# A nanobody against a glutamine amidotransferase type-2 domain-containing protein

The target is a glutamine amidotransferase type-2 domain-containing protein from Christiangramia sp.

Target sequence: MTEKRQPMMKDAVNAQKEFPHYVDCTSKRSFIGDINEHALFADGFDSAIVGYDASSYCVVYNYDKCLKVLMERDDMSYPEAHEFMEFNVVGAYVGDFTPIFVHTL

Starting nanobody, numbered sequentially along the chain: QVQLQESGGGLVQPGGSLRLSCAASGTGSRIYPMGWYRQAPGKERELVASINVYSLANYAESVEGRFTISRDNVKNTLYLQMNSLKPEDTAMYYCRDLVRDSWGQGTQVTVSS

Backbone model:
């Protein structure tokens, strides 16, 4: 992980257009970690990160992408992946920065 | 199926330190929620420390403040740093994959003067 510049609170659209190399060098995990030093990440699910919650700064994941990670990477069946998510990930409340897992429509 | 290999046990004086390692390998070698257990002679296996999907730890009361569980997801290796060791910490130490219910072979820790 490269040393990241200090977070800058700018208009997101304008910031992206003004700093294209920043987008190329930064993963979603790295960006969120810079703006919230207490961010909690579910190990192995970076590809399922959507972003972060604007109010709590908790990491937000796409639940269905998390299932796909378990099924494709780890060879789990759908019921096994669902059980893993429910008991080890979603059901593992870890305080104020517990990540949020969303279904997208 | 995951295969777990513990190492780092040995003989140490009271007050000493040891660092246990548990390397995960084989099919599905990704480190999941994991735990360290120990079993002293004549006793049941007991949970010592666990680490969840968020890399947050939980400890048995008897070791809290002295032991630290950690994980290296790049090396797929679980660690147990044991400080301020006491004779009552003498046991065979096992790592366990809490999801797949797989155990390592164990590593002996002996604390005696």
């Amino acid at each position: 992980m490269t040393e990241k510049r200090q977070p800058m609170m700018k208009d997101a659209v304008n910031a992206q257009k003004e700093f294209p190399h920043y987008v190329d060098c930064t993963s979603k995990r790295s960006f969120i970690g810079d703006i919230n030093e207490h961010a909690l990440f579910a190990d192995g699910f970076d590809s399922a990160i959507v972003g972060y919650d604007a109010s709590s700064y908790c990491v937000v994941y796409n639940y269905d992408k998390c299932l796909k990670v378990l099924m494709e990477r780890d060879d789990m069946s759908y019921p096994e992946a669902h059980e893993f998510m429910e008991f080890n990930v979603v059901g593992a409340y870890v305080g104020d920065f517990t990540p949020i897992f969303v279904h997208t429509l | 199926q995951v295969q777990l290999q513990e190492s780092g046990g040995g003989l140490v004086q009271p007050g000493g330190s040891l660092r246990l390692s548990c390397a995960a390998s084989g099919t599905g070698s990704r480190i999941y929620p994991m735990g360290w257990y120990r079993q002293a002679p004549g006793k049941e296996r007991e949970l010592v420390a666990s680490i969840n999907v968020y890399s947050l730890a939980n400890y048995a009361e008897s070791v809290e403040g002295r032991f630290t569980i950690s994980r290296d997801n790049v090396k797929n290796t679980l660690y147990l740093q044991m400080n301020s060791l006491k004779p009552e910490d003498t046991a065979m130490y096992y790592c366990r994959d809490l999801v797949r219910d797989s155990w390592g072979q164990g590593t002996q820790v002996t604390v005696s003067s």

All structures and effects described here are computed predictions, and real binding may differ.

## The CDR2 loop

Y54E+S55H is expected to reduce affinity sharply relative to the starting design. In the binder's CDR2, Tyr54 lies against the target's Phe41, Ala42, Val89, Val94 and Pro99 and hydrogen-bonds to the backbone of Val89. Beside it, binder Ser55 hydrogen-bonds to target Asp43. The mutant has no reliable predicted pose. Putting a charged glutamate on such a nonpolar patch is probably costly, though the histidine may contribute.

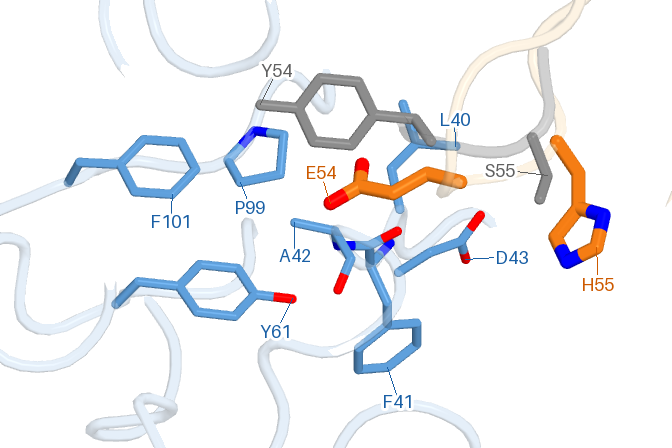
Y54E+S55H overlaid on the starting pose near target Phe41, Ala42, Asp43 and Pro99, with old side chains gray, new ones orange and target residues blue. Only one of the repeated predictions is pictured each time, with dashes for its possible hydrogen bonds; a bond that most other predictions lack is treated as absent in the text.

V53T+S55T is also expected to reduce affinity greatly. Binder Val53 touches target Ala42 and Val89, and its main chain hydrogen-bonds to that of target Asp43. Threonine keeps valine's shape but makes it more polar, while at position 55 it adds a methyl group beside the hydroxyl. Modest as both swaps look, the model cannot place this mutant with confidence.

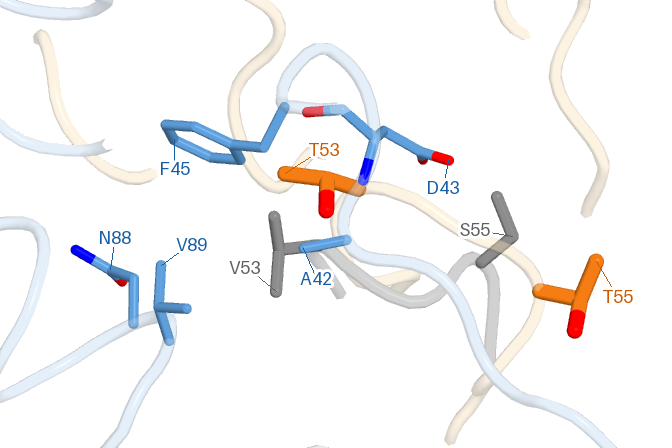
V53T+S55T overlaid on the starting pose near target Ala42, Asp43 and Val89.

The single swap L56V is expected to enhance affinity, and this mutant becomes the current lead. Binder Leu56 reaches target Leu40 and Val94, whereas the shorter valine keeps only Val94. Meanwhile, binder Tyr54 picks up target Ala92. One inference is that a smaller neighbor lets the tyrosine settle better, outweighing the lost contact.

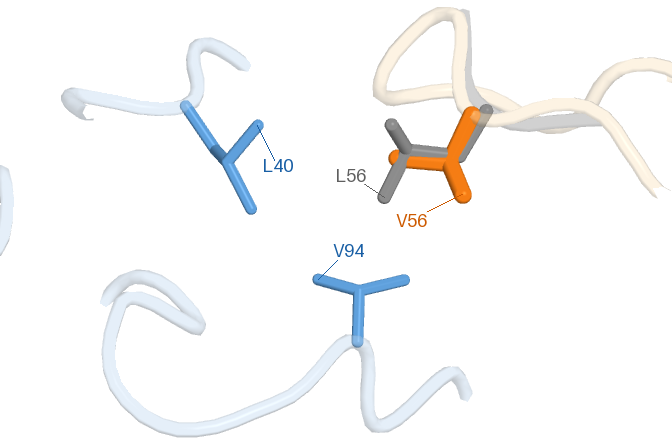
L56V beside target Leu40 and Val94.

With V53I+Y54F, predicted affinity is essentially unchanged, so the current lead stays. Binder Ile53 keeps the main-chain bond and trades target Ala42 for Phe45. Binder Phe54 retains most of the tyrosine's partners, which in the current lead include target Phe101. It loses target Phe41 and, having no hydroxyl, the hydrogen bond to Val89. A gain at one position may be offsetting a loss at the other.

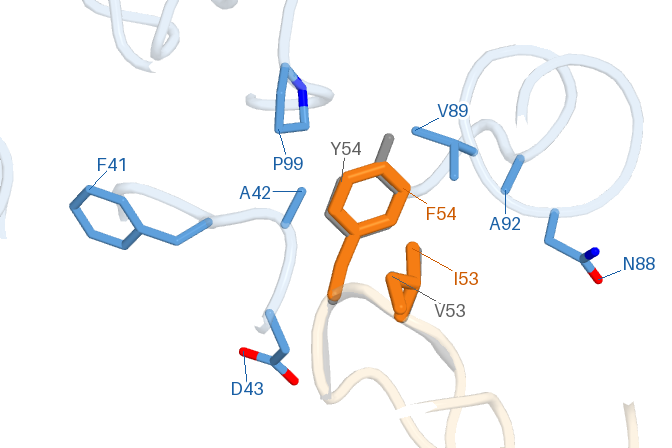
V53I+Y54F among target Phe41, Ala42, Asp43, Val89 and Pro99.

A large reduction in affinity is expected from Y54H alone, which yields no dependable pose. Histidine is aromatic, but smaller and more polar than tyrosine. It probably cannot cover the target's nonpolar surface from Phe41 to Phe101 in the same way.

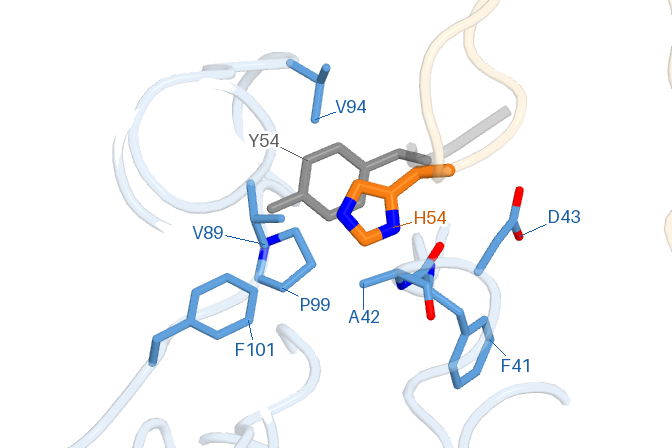
Y54H overlaid on the current lead's pose near target Phe41, Val89, Val94, Pro99 and Phe101.

## CDR2 and the neighboring loops

Y32R+V53D is expected to reduce affinity severely. In the binder's CDR1, Tyr32 hydrogen-bonds to target Asp74 and rests against Met76 and Phe84. Arginine could in principle pair with Asp74, but lacks the ring for this packing. Aspartate at binder position 53 brings negative charge toward nonpolar residues and the target's acidic Asp43. Either could explain why no convincing complex emerges.

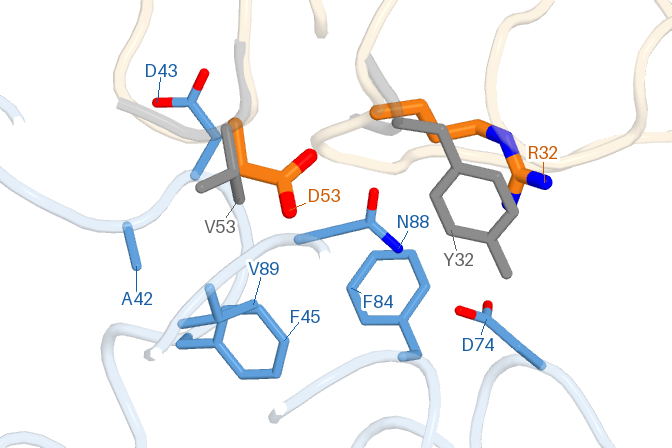
Y32R+V53D overlaid on the current lead's pose near target Asp43, Asp74, Phe84 and Val89.

For V53G+S55K, the expectation is again a steep reduction in affinity, with no settled pose. Glycine removes the side chain that meets target Ala42 and Val89 and may loosen the loop. Lysine might seem a natural partner for target Asp43, but it is much longer than the serine it replaces, and opposite charges are not enough to preserve this mutant's pose.

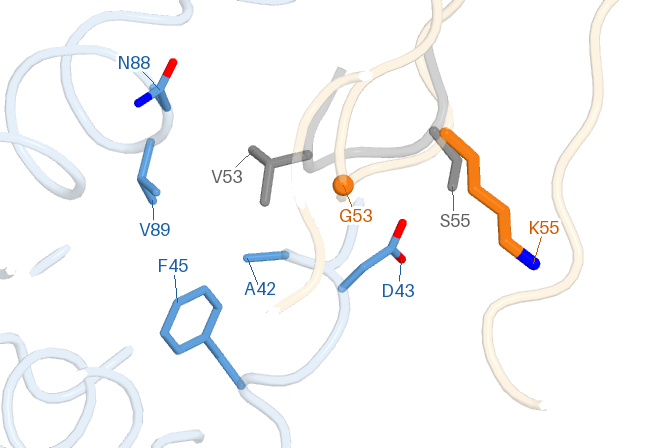
V53G+S55K overlaid on the current lead's pose near target Ala42, Asp43 and Val89.

Y54L+S55F is expected to reduce affinity by a wide margin. Leucine gives up the binder's ring and its hydrogen bond to target Val89, while phenylalanine puts nonpolar bulk where a hydroxyl meets target Asp43. The placement of the mutant is uncertain, so these explanations rest on the current lead's contacts.

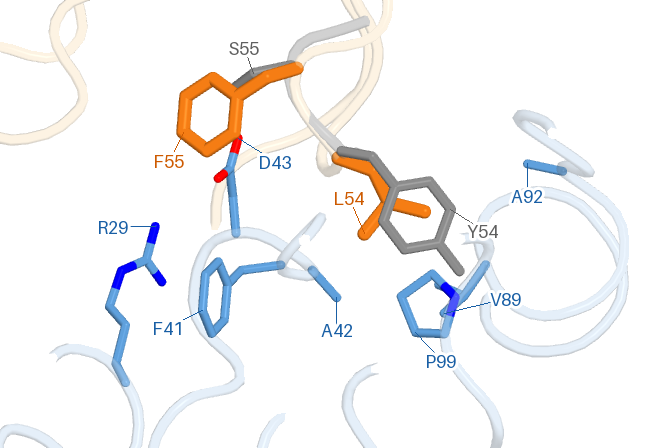
Y54L+S55F overlaid on the current lead's pose near target Phe41, Asp43, Val89 and Pro99.

V53T+V56L is expected to reduce affinity, though less drastically. Binder Thr53 keeps the main-chain bond to target Asp43 and gains a hydrogen bond to the backbone of Asn88, but leaves Val89. Restoring binder Leu56 brings back target Leu40, and binder Tyr54 loses target Ala92, reversing the earlier exchange.

This mutant differs from V53T+S55T only in having serine at position 55. Since it holds a pose, threonine at 55 appears to be what tips that earlier mutant into losing one.

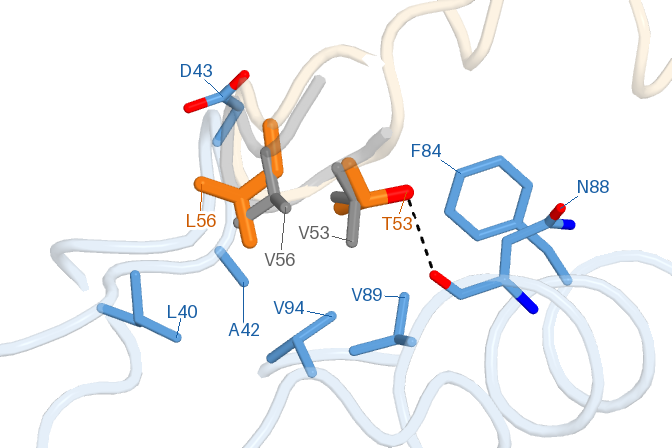
V53T+V56L near target Leu40, Asp43, Asn88, Val89 and Val94.

Affinity is expected to be much reduced by V53L+V99I, although a pose survives. Binder Leu53 keeps the main-chain bond but moves from target Ala42 and Val89 to Asp43, Phe45 and Phe84. In CDR3, binder Ile99 keeps the valine's contact with target Phe84 and adds Asn88. Elsewhere, binder Asn73 gains packing against target Asp43, and binder Tyr54 loses target Ala92. New contacts need not mean a better fit: leucine branches farther from the backbone than valine and may suit this space poorly, though its effect is not isolated.

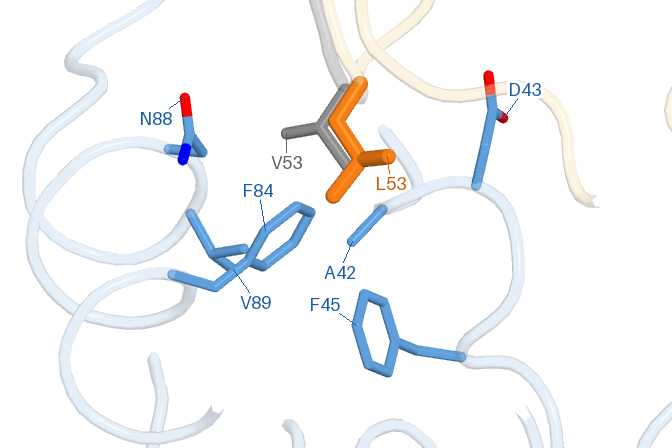
V53L near target Ala42, Asp43, Phe45, Phe84 and Val89.

P33E+Y54V is expected to reduce affinity heavily and gives no trustworthy pose. Binder Pro33, which touches target Asn88, becomes flexible and charged, and the broad ring at position 54 shrinks to a small branch. Given the result with histidine, losing the tyrosine could be explanation enough, so we learn little about glutamate at 33.

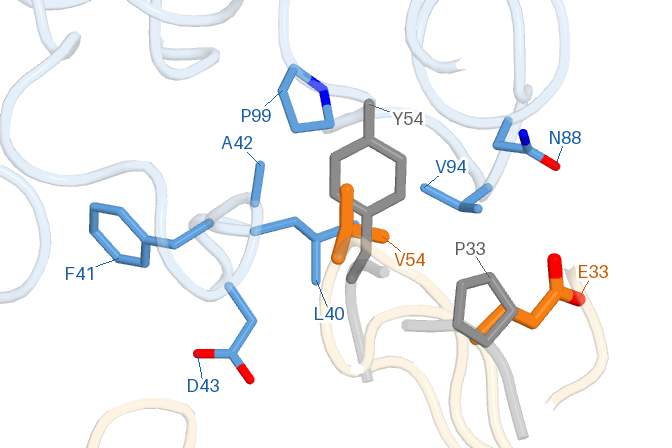
P33E+Y54V overlaid on the current lead's pose near target Phe41, Asn88, Val94 and Pro99.

## The aromatic contacts and their surroundings

Y32F+P33G is expected to reduce affinity. Binder Phe32 still lies against target Asp74 and Phe84, but loses the hydrogen bond to Asp74 and the contact with Met76. Binder Gly33 no longer holds on to target Asn88. Both the missing hydroxyl and a floppier CDR1 are plausible causes.

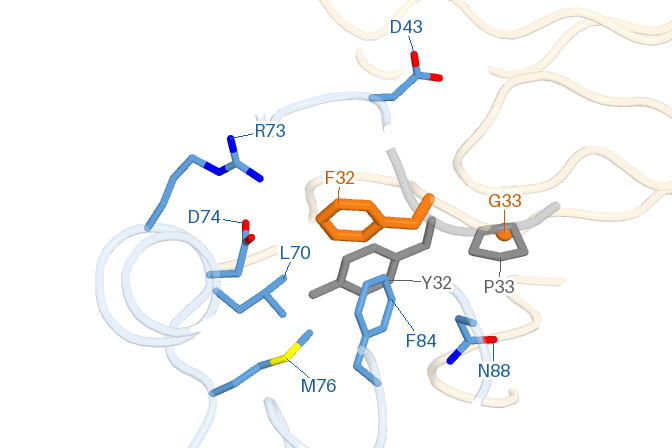
Y32F+P33G near target Asp74, Met76, Phe84 and Asn88.

Reduced affinity is also expected for N52D+Y54F. Binder position 52 only grazes target Asp43 and Val94 with either residue, but aspartate brings a like charge near Asp43. Binder Phe54 lacks the hydrogen bond to target Val89 and the contacts with Phe41 and Ala92. Binder Val53 also exchanges target Ala42 for Phe84, suggesting a small shift of the loop.

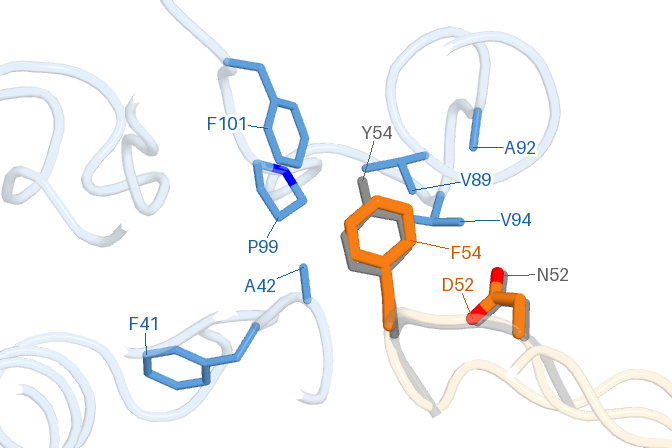
N52D+Y54F near target Phe41, Ala42, Val89, Ala92 and Val94.

Y54F+V99I is likewise expected to reduce affinity. Binder Ile99 touches target Phe84 just as valine does. Binder Phe54 shows the same losses as in the previous mutant, and binder Val53 again leaves target Ala42. The shared pattern suggests that the tyrosine's hydroxyl helps seat CDR2, although phenylalanine is never tested alone.

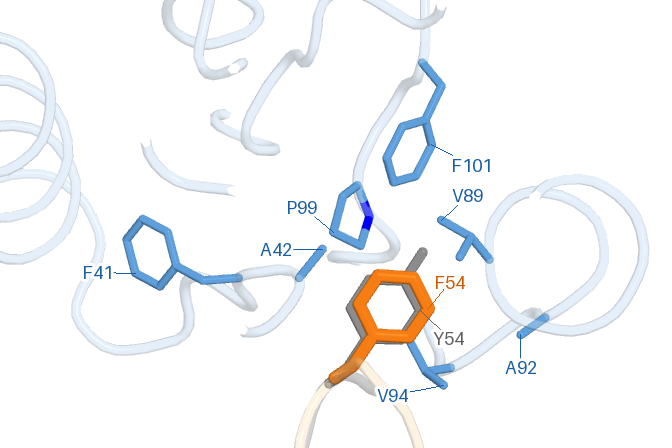
Y54F among target Phe41, Ala42, Val89, Ala92, Pro99 and Phe101.

On its own, Y54L is expected to reduce affinity dramatically, leaving no credible pose. This swap is therefore sufficient to account for the outcome of Y54L+S55F. Being nonpolar is apparently not enough at binder position 54: the target's patch seems to need a broad, flat ring, as tyrosine and phenylalanine provide.

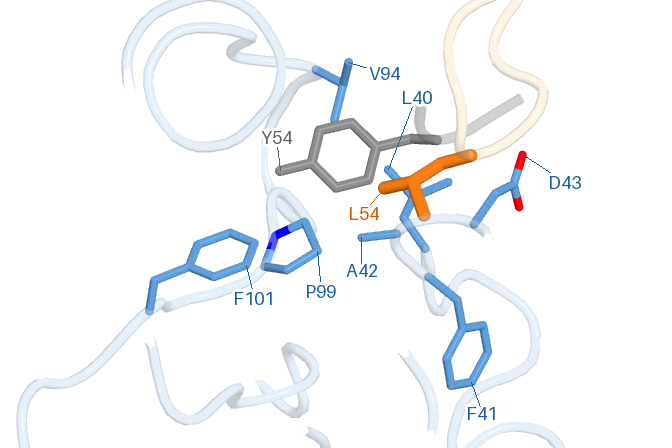
Y54L overlaid on the current lead's pose near target Phe41, Val94, Pro99 and Phe101.

## CDR1 and the edges of CDR2

S29N+V56F is expected to reduce affinity markedly, and the model finds no secure placement for it. Binder Ser29 has no stable contact to lose, whereas binder Val56 sits against target Val94. Crowding by phenylalanine is the likelier cause, in keeping with valine's advantage over leucine, but an effect of asparagine on the shape of CDR1 remains possible.

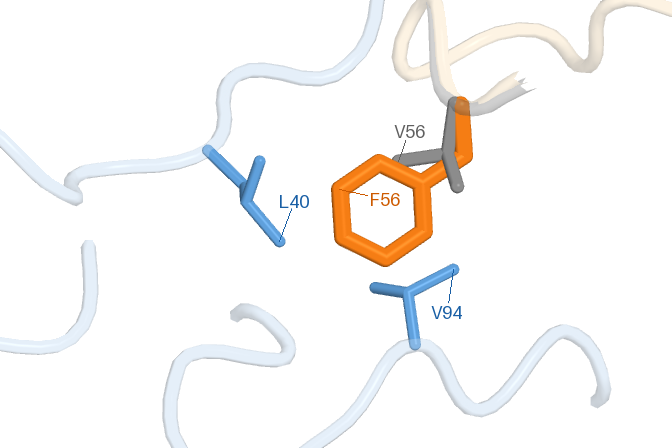
V56F overlaid on the current lead's pose near target Leu40 and Val94.

G28N+V53I is expected to enhance affinity, and both swaps join L56V in the current lead. Binder Asn28 just brushes target Asp74, where glycine has no lasting contact. Binder Ile53 keeps the main-chain bond and target Val89, and exchanges Ala42 for Asp43, Phe45 and Phe84. The gain comes even though binder Ser55 loses its hydrogen bond to target Asp43.

Isoleucine may help by reaching the target's two phenylalanines while still touching Val89, which leucine does not manage. That would fit the earlier neutral result when it accompanies Y54F, but Asn28 may share the credit.

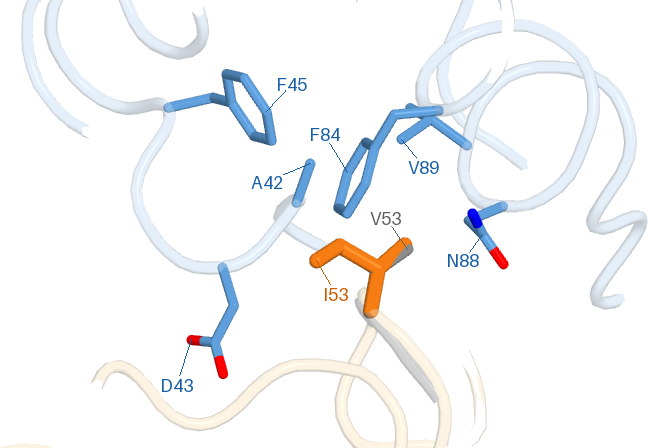
V53I among target Ala42, Asp43, Phe45, Phe84 and Val89.

I31L+P33D is expected to enhance affinity further, and this pair is carried forward too. Binder position 31 has no persistent target contact before or after, and Pro33 has none in the design being modified. Binder Asp33 now hydrogen-bonds to target Asn88, whose amide is a suitable donor for a carboxylate. Binder Arg30 also gains a salt bridge to target Asp43. The swaps may together rearrange CDR1 to allow these interactions, and neither can be credited alone.

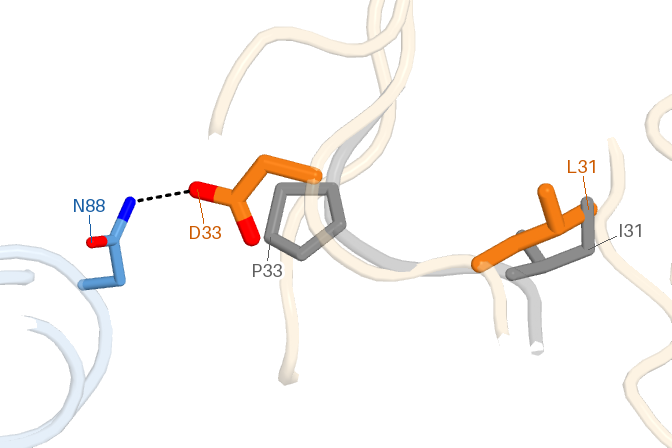
I31L+P33D with target Asn88.

R30L is expected to reduce affinity strongly, with no well-defined pose remaining. Binder Arg30 lies against target Arg73, so leucine would relieve a close approach of like charges. It would also remove the salt bridge to target Asp43. The outcome suggests that the long, charged side chain contributes more than the repulsion costs.

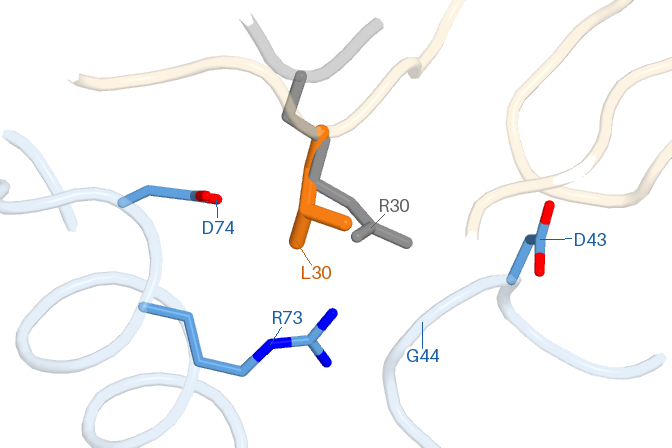
R30L overlaid on the current lead's pose near target Asp43, Arg73 and Asp74.

## What the target wants from a binder

The best design overall carries G28N+I31L+P33D+V53I+L56V. It has a confidently predicted interface and is expected to have much higher affinity than the starting nanobody.

Final sequence: QVQLQESGGGLVQPGGSLRLSCAASGTNSRLYDMGWYRQAPGKERELVASINIYSVANYAESVEGRFTISRDNVKNTLYLQMNSLKPEDTAMYYCRDLVRDSWGQGTQVTVSS

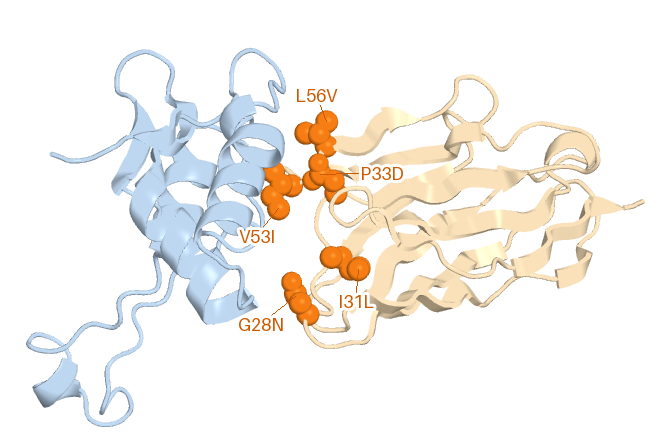
The whole final complex, with the target pale blue, the binder pale orange and side chains that differ from the start as orange spheres.

In the binder's CDR2, the predictions favor tyrosine at 54, with its ring on the target's Phe41, Ala42, Val89, Val94, Pro99 and Phe101 and a hydrogen bond to the Val89 backbone. At binder position 53 they favor a nonpolar residue branched close to the backbone, such as isoleucine, meeting target Phe45, Phe84 and Val89. Small residues suit the next positions: serine at 55, and valine at 56 against target Val94.

Target Asp43 is the polar center of the modelled interface. It forms salt bridges with binder Arg30 and framework Arg71, and hydrogen bonds with framework Asn73 and the main chain of Ile53. In CDR1, the predictions favor keeping Tyr32 against target Asp74, Met76 and Phe84, and Asp33, introduced with Leu31, facing target Asn88. In CDR3, Val99 covers target Phe84, with no sign that isoleucine does better.

The clearest predicted liabilities are replacing binder Tyr54 with histidine or leucine, and replacing Arg30 with leucine. With less certainty, since the evidence comes mostly from paired swaps, the predictions also disfavor larger residues at 55 or 56, the loss of either tyrosine's hydroxyl, and glycine, leucine or a polar residue at 53.